This site on a type II toxin-antitoxin system VapC family toxin from Hymenobacter poses a mixed chemical problem. Acidic side chains sit among aromatic and aliphatic ones on a mostly helical surface, so a binder has to cover greasy patches without stranding charges away from water.

Target sequence: MRHFFVDTNVLIDYLSGREPFASDAAVLFDLAFTGRVTLYAASISFSNCHYIISRQYRTLNARALLADILPWLAVTDVSADVIAQGLTSGFTDFEDALQYYSARSNPLVEAIVTRNGKDFTLANIPVMEPALAIMLA

Starting nanobody (VHH): QVQLQESGGGLVQAGGSLRLSCAASGTIFKHLAMGWYRQAPGKQREWVAGILSTGETEYADFVKGRFTISRDNAKNTVFLQMNSLKPEDTAVYYCNRGFRGEPKSGIPWGKGTQVTVSS

The two are predicted to dock like this:
């Protein structure tokens, strides 16, 4: 059983259907549906997906889409400890820091899946694009 | 809201065939893993077949070789071709998100479509 954390952008790709990225995101979710992986996402990613989808994909119902995927995700909390670690970190983007430290708070998470590995250069677990995560599952 | 609508049921003699359809709206259909489920009177809803976004399929043992699940992404539709029907296949048939076993989904169930197989 593989344990992969997906960042906010991978979730948006899946929910919005935006190509060329949505196809690989869909395969990651297929792997979750078949029980070959456990997918993790930060609680804050739900708020950010809602905001982006509601603004940029107005024909989609953001709440319905998020409700549909929630049962297939293990949600990582953004606790006070996660916030404290993010505030003192070297991450350029504070939201990326919150995602990272929430992922690390779950010892089962073995890798971060993102289209932009440079956002997680400070990570001390593997960071990989969706295509590589699919191959390793 | 994502909405599902099943159709194609009816009354058929044992050994006959039916083709069920499931139309989906309010979502990016081609990315969904979809399943067919059925519920006979007084029984729990049970998984029948599933299809991944990639087209990979699986079937419950009690329908293997007789039923074929397929999808037409251009029409946002999933199908269940049912051949060699038996009276035991009599049930209301539903589609929903899922691939194998009990569905996990935030999508409301549709009304289903009645399949009745006479002996």
């Amino acid at each position: 059983m593989r344990h992969f954390f997906v960042d906010t952008n991978v979730l948006i790709d899946y929910l919005s259907g935006r190509e060329p990225f949505a196809s690989d995101a869909a395969v990651l979710f297929d792997l979750a549906f078949t029980g070959r992986v456990t997918l993790y996402a930060a609680s804050i990613s739900f708020s950010n997906c809602h905001y982006i989808i509601s603004r940029q994909y107005r024909t989609l119902n953001a709440r319905a889409l998020l409700a549909d995927i929630l049962p297939w995700l293990a949600v990582t909390d953004v606790s006070a400890d996660v916030i404290a670690q993010g505030l003192t970190s070297g991450f350029t983007d504070f939201e990326d820091a919150l995602q990272y430290y929430s992922a690390r708070s779950n010892p089962l998470v073995e890798a971060i899946v993102t289209r932009n590995g440079k956002d997680f250069t400070l990570a001390n677990i593997p960071v990989m694009e969706p295509a590589l995560a699919i191959m390793l599952a | 809201q994502v909405q599902l609508q099943e159709s194609g049921g009816g009354l058929v003699q044992a050994g006959g065939s039916l083709r069920l359809s499931c139309a989906a709206s309010g979502t990016i259909f081609k990315h969904l893993a979809m399943g067919w489920y059925r519920q006979a009177p007084g029984k729990q809803r049970e998984w029948v077949a599933g299809i991944l976004s990639t087209g990979e399929t699986e079937y419950a043992d009690f329908v293997k070789g007789r039923f074929t699940i397929s999808r037409d992404n251009a029409k946002n539709t999933v199908f269940l071709q049912m051949n060699s029907l038996k009276p035991e296949d009599t049930a209301v048939y539903y589609c929903n998100r899922g691939f194998r076993g009990e569905p996990k989904s935030g999508i409301p169930w549709g009304k289903g479509t009645q399949v009745t197989v006479s002996s």

All structures and binding outcomes here come from a prediction model, and none has been measured. Numbering is sequential along each chain and follows no antibody scheme.

## Mutant 1: S105Y

Binder Ser105, in CDR3, only grazes target Asp68 and Pro71. With tyrosine there, the mutant ranks far below the start. It has no reliable modelled pose, so I can only suggest that the ring is hard to accommodate in this sequence context.

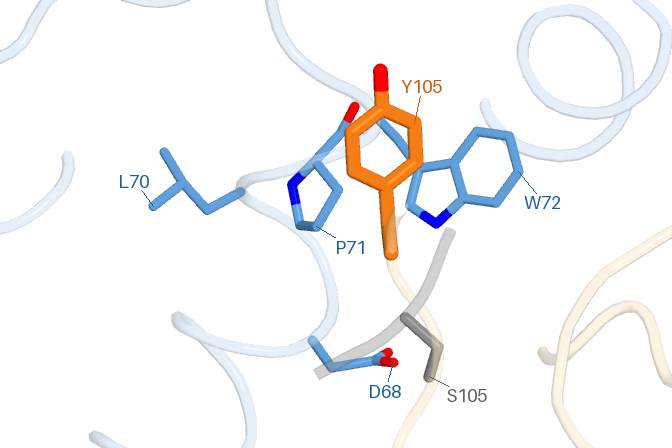
S105Y is overlaid on the earlier pose near target Asp68, Pro71 and Trp72, with the old side chain gray, the new one orange and target residues blue. The close-ups each come from a single predicted structure, whose polar contacts are dashed; the text goes by what most predictions agree on, which may be fewer bonds.

## Mutant 2: G26D+H31V+R97L+S105K

In CDR1, Gly26 skims target Leu65, while His31 contacts target Tyr14, Gly17, Ala22 and Ala26. In CDR3, Arg97 forms a salt bridge with target Asp68, which binder Ser105 brushes. The set is predicted to impair binding severely. Losing the salt bridge is one plausible cause among several.

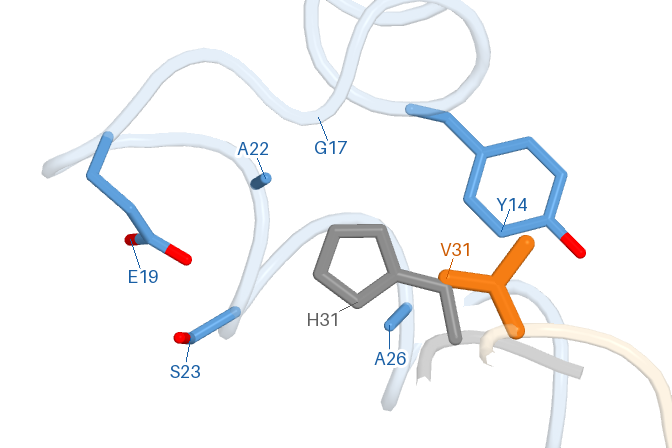
H31V is shown with target Tyr14, Gly17, Ala22 and Ala26.

## Mutant 3: L32I+T57I+S105Y+I107L

Binder Ile107 rests against target Asp68, while binder Leu32 and Ser105 make only glancing contacts and Thr57, in CDR2, makes no lasting one. This mutant underperforms badly in silico. The added swaps evidently fail to rescue S105Y.

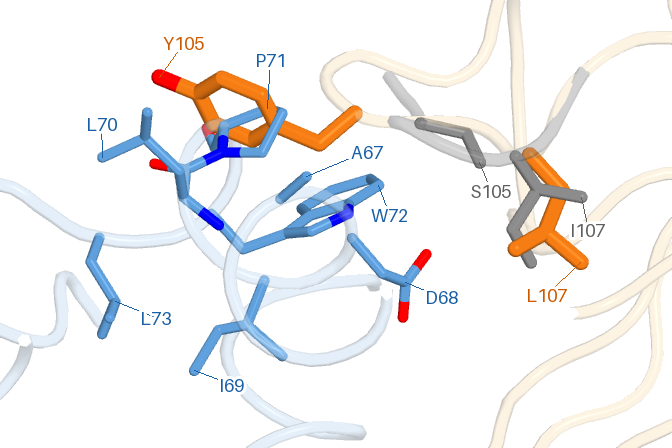
S105Y+I107L is overlaid on the earlier pose near target Asp68 and Pro71.

## Mutant 4: H31W+L32I+L52T+S53E

Binder His31 and Leu32 lie by target Tyr14. In CDR2, Leu52 leans on target Asp30 and Thr34, and binder Ser53 hydrogen-bonds to that aspartate. Binding is predicted to be much weaker. Glutamate may repel the aspartate, though that swap is not isolated.

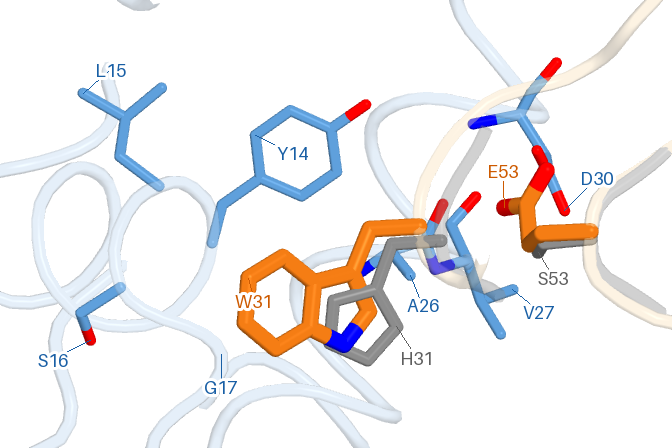
H31W+S53E is placed on the earlier pose beside target Tyr14, Ala26 and Asp30.

## Mutant 5: L52N+R97N

Binder Leu52 covers target Asp30 and Thr34, and binder Arg97 reaches target Tyr14, Phe33 and Asp68. The two asparagines are predicted to be highly damaging. Short neutral amides probably replace neither the nonpolar packing nor the charge pair.

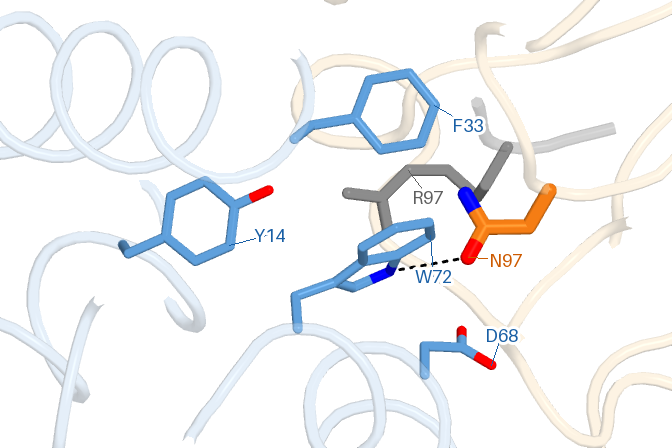
R97N appears with target Tyr14, Phe33, Asp68 and Trp72.

## Mutant 6: L32M+S105Y

Binder Leu32 lightly touches target Tyr14 and Asp68, and binder Ser105 sits at the edge of target Asp68 and Pro71. The pair ranks lower than the start. The drop is milder than with S105Y alone, but no dependable pose shows why.

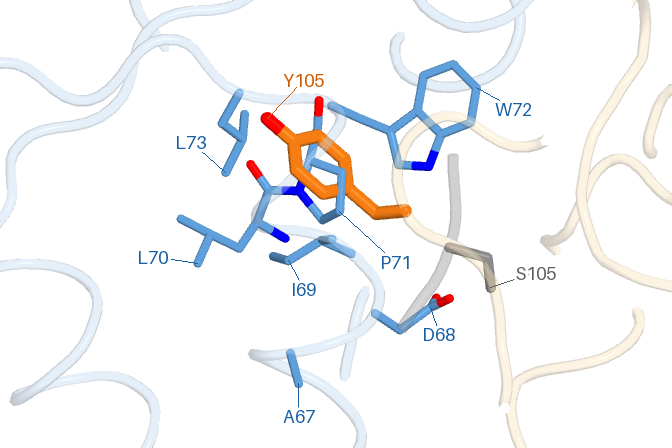
S105Y is laid onto the earlier pose near target Asp68, Leu70 and Pro71.

## Mutant 7: L52G

This swap removes the CDR2 side chain lying against target Asp30 and Thr34. The mutant is predicted to bind far more weakly. As a single change, it shows that leucine matters here, probably through packing, although glycine could also loosen the loop.

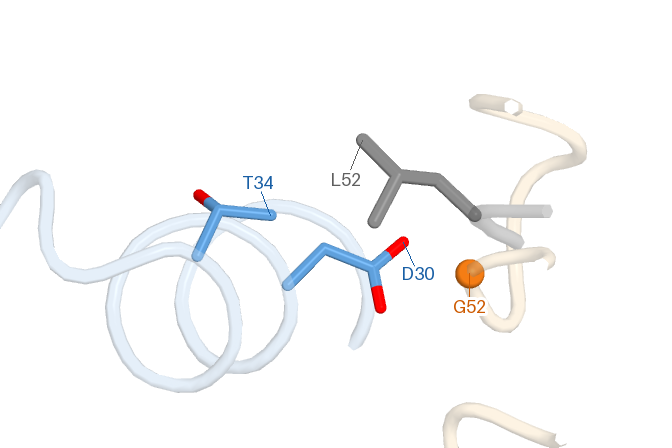
L52G is shown beside target Asp30 and Thr34.

## Mutant 8: F99L+I107G

In CDR3, Phe99 contacts target Thr34, and Ile107 contacts target Asp68. Shrinking both is predicted to impair binding. Lost contact area is a reasonable guess, with neither swap separately accountable.

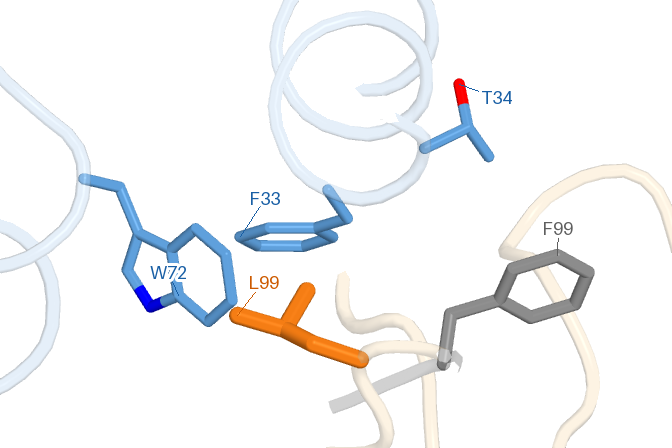
F99L is overlaid on the earlier pose with target Phe33, Thr34 and Trp72.

## Mutant 9: K30Y+A33G+F99I+I107G

Binder Lys30 pairs with target Glu19, and binder Ala33 meets target Phe33. Binder Phe99 and Ile107 touch target Thr34 and Asp68, respectively. The mutant ranks far lower, perhaps because it gives up a salt bridge and trims packing at once.

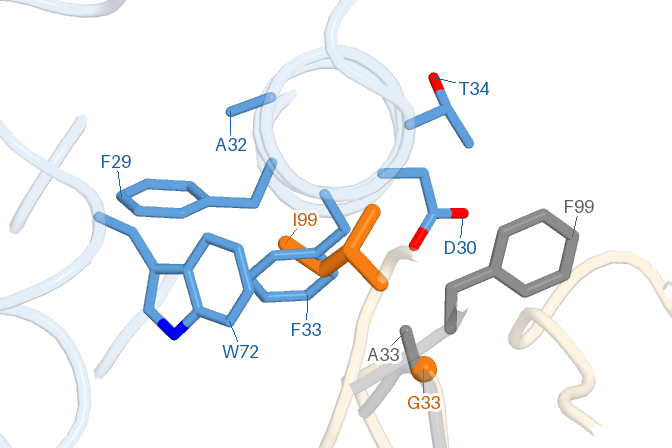
F99I+A33G is placed on the earlier pose near target Phe33 and Thr34.

## Mutant 10: G26N+T54S

Binder Gly26 only skims target Leu65, as binder Thr54 does target Val27 and Asp30. The combination underperforms in silico. Such faint contacts do not explain the loss.

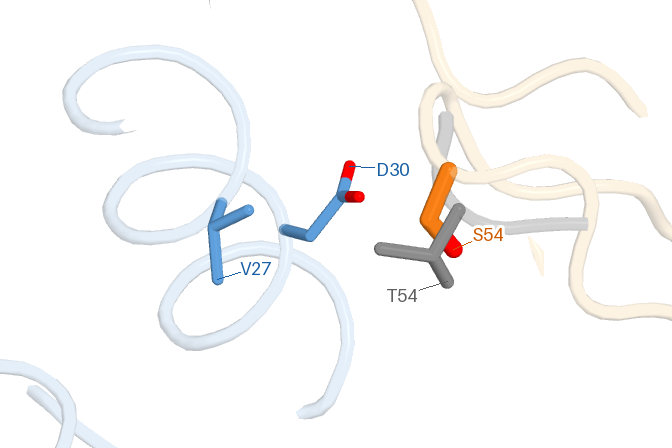
T54S appears next to target Val27 and Asp30.

## Mutant 11: K104V+G106Y

In CDR3, Lys104 lies against target Trp72 and hydrogen-bonds to it through the backbone, while Gly106 grazes target Ala67 and Asp68. Predicted binding weakens. A branched valine or bulky tyrosine might distort this stretch of loop.

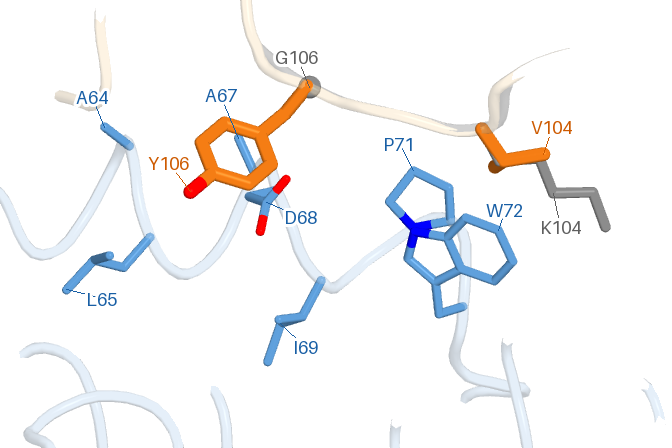
K104V+G106Y is overlaid on the earlier pose by target Ala67, Asp68 and Trp72.

## Mutant 12: H31S+R97M+F99G+G106K

Binder His31 covers target Gly17, Ala22 and Ala26. Binder Arg97, Phe99 and Gly106 meet target Asp68, Thr34 and, faintly, Ala67, respectively. The swaps are predicted to be damaging, plausibly through lost rings and a lost salt bridge. The start remains the best design so far.

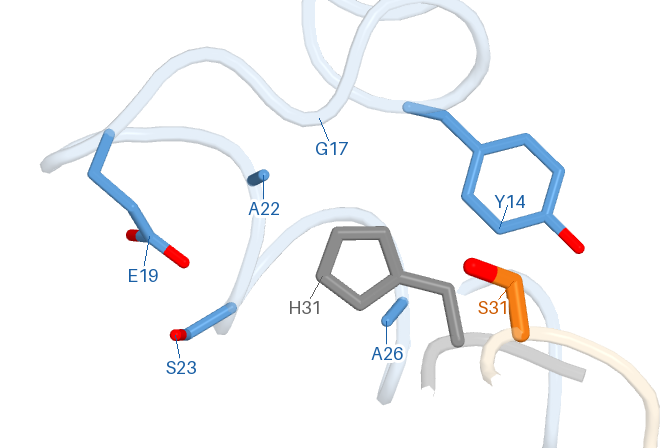
H31S is shown among target Tyr14, Gly17, Ala22 and Ala26.

## Mutant 13: I28T+L32F+T54Q+G106P

All four binder residues make only marginal contacts: Ile28 near target Leu15, Leu32 near target Tyr14, Thr54 near target Val27 and Gly106 near target Ala67. The mutant outperforms the start in silico, and all four swaps carry forward.

Binder Phe32 now nestles against target Tyr14, Leu65 and Ile69, a hydrophobic patch suited to a ring. Binder Gln54 rests on target Val27 and makes a backbone hydrogen bond to target Asp30. Binder Pro106 meets target Ala67, while binder Thr28 has no lasting contact. The added packing, and perhaps a stiffer CDR3, seems to outweigh the hydrogen bonds lost by binder Arg97 and Lys104, but no single swap can be credited.

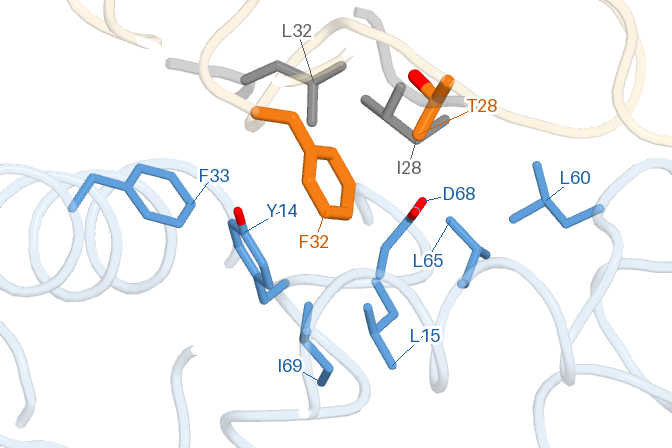
L32F+I28T is shown with target Tyr14, Leu15, Leu65 and Ile69.

## Mutant 14: F99E

Binder Phe99 still sits against target Thr34. Glutamate ranks lower than the best design so far and is dropped. It contacts target Trp72 instead, suggesting that a carboxylate is a poor substitute for the ring's nonpolar surface.

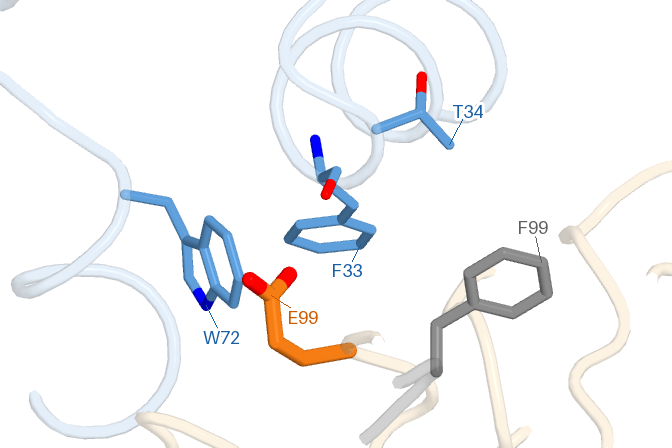
F99E appears with target Phe33, Thr34 and Trp72.

## Mutant 15: S105Y

In the best design so far, binder Ser105 hydrogen-bonds to target Asp68. Tyrosine is predicted to improve binding greatly and is kept.

The ring lies against target Pro71, a favorable kind of aromatic-proline pairing, and the pose shifts. Binder His31 trades target Ala22 and Ala26 for target Leu15 and a hydrogen bond to the target Tyr14 backbone. Binder Phe32 moves from target Tyr14 to target Phe33. This same swap ranks far lower on the starting sequence, so the swaps from mutant 13 probably permit a pose that accommodates it.

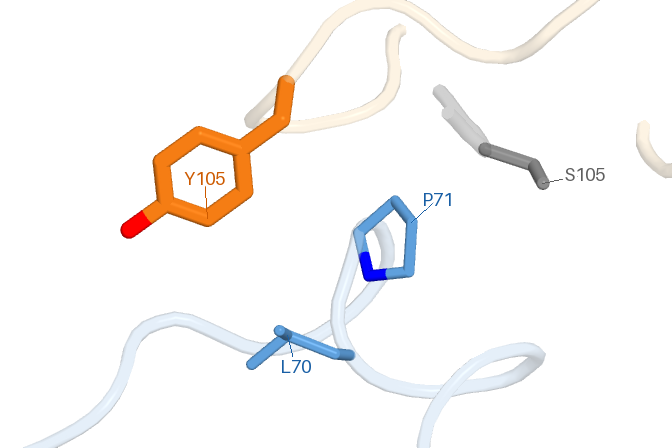
S105Y is shown by target Leu70 and Pro71, with the old binder laid onto the new pose.

## Mutant 16: R100P

Binder Arg100, in CDR3, brushes target Phe33, Thr34 and Gly35. Proline is predicted to weaken binding and is not retained. It does gain packing against target Thr34, so the cost may lie in its constrained backbone or missing amide hydrogen.

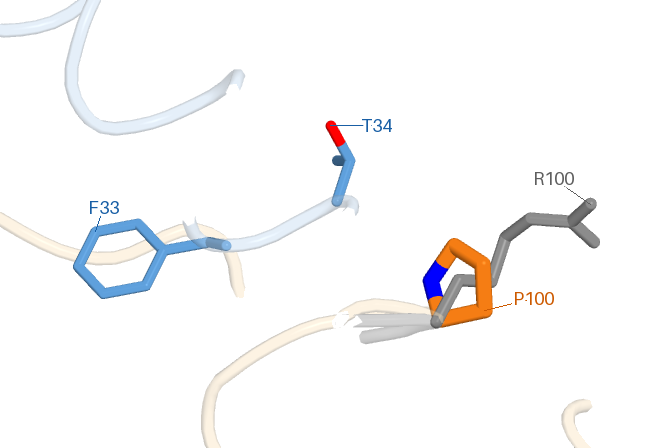
R100P is shown beside target Phe33 and Thr34.

## Mutant 17: T27N+H31Y

In CDR1, Thr27 hydrogen-bonds to target Asp68, while binder His31 bonds to target Tyr14 and lies against it and target Leu15. The pair is predicted to bind more tightly, and both swaps stay.

Binder Tyr31 keeps the backbone hydrogen bond to target Tyr14, spreads over target Gly17, Ala22 and Ala26, and hydrogen-bonds to target Glu19. Binder Asn27 has no persistent contact, and binder Phe99 loses a backbone bond to target Phe33. Tyrosine plausibly suits small residues bordered by an acid, though neither swap is tested alone.

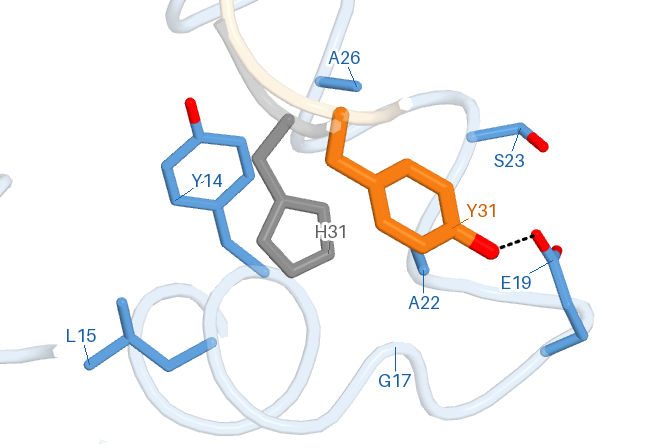
H31Y appears with target Tyr14, Gly17, Glu19, Ala22 and Ala26.

## Mutant 18: Y31E+L52N+G101I+Y105P

Binder Tyr31 covers the patch by target Glu19, and binder Leu52 meets target Asp30 and Thr34. Binder Gly101 bonds backbone to backbone with target Phe33, and binder Tyr105 contacts target Leu70 and Pro71. The mutant ranks far lower and is discarded. No trustworthy pose emerges, but lost packing and repulsion from target Glu19 are likely contributors.

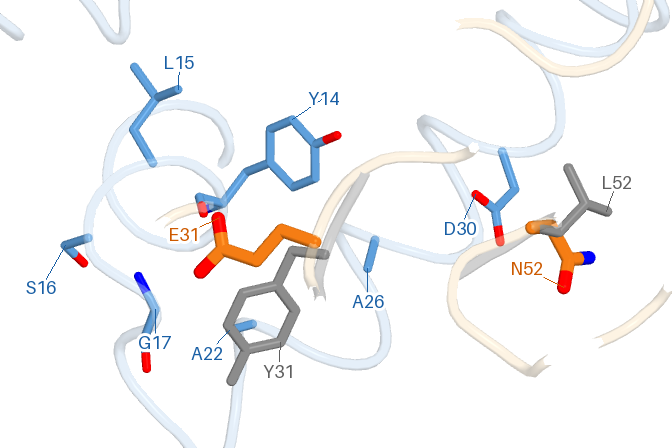
Y31E+L52N is overlaid on the earlier pose near target Tyr14, Ala22 and Asp30.

## What the predictions favor

The best design overall is mutant 17, which carries T27N+I28T+H31Y+L32F+T54Q+S105Y+G106P. It ranks far above the start and has a confidently predicted interface.

Final sequence: QVQLQESGGGLVQAGGSLRLSCAASGNTFKYFAMGWYRQAPGKQREWVAGILSQGETEYADFVKGRFTISRDNAKNTVFLQMNSLKPEDTAVYYCNRGFRGEPKYPIPWGKGTQVTVSS

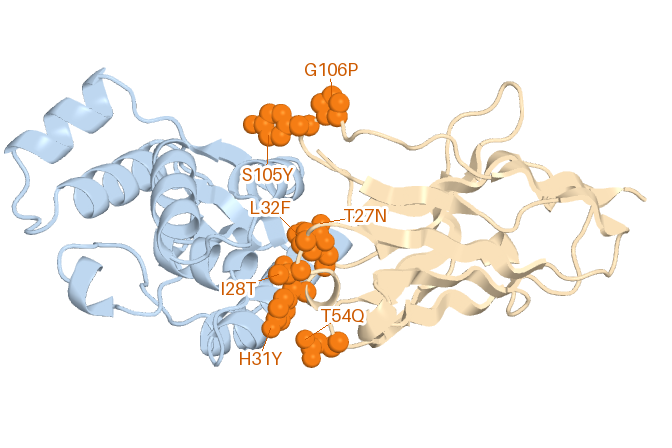
The final complex shows the target in pale blue, the binder in pale orange and side chains that differ from the start as orange spheres.

The predictions favor aromatic rings over the target's nonpolar patches. Binder Tyr31 covers target Tyr14 and nearby small residues while reaching target Glu19, and binder Phe32 sits among target Tyr14, Phe33 and Ile69. Binder Phe99 lies on target Phe33 and Thr34, and binder Tyr105 on target Leu70 and Pro71.

The target's aspartates appear to want polar partners: binder Ser53 for target Asp30, with hydrophobic binder Leu52 alongside, and positively charged binder Arg97 for target Asp68. CDR3 also uses its backbone, bonding through Arg100 and Gly101 to target Phe33 and through Lys104 to target Pro71.

Single swaps argue against glycine at binder position 52, glutamate at 99 and proline at 100. Combined swaps suggest, less firmly, avoiding acids at binder positions 31 and 53 and keeping the charge at 97. Tyrosine at 105 is favored only once the swaps from mutant 13 are in place, so a rejected swap can deserve another try after the interface changes.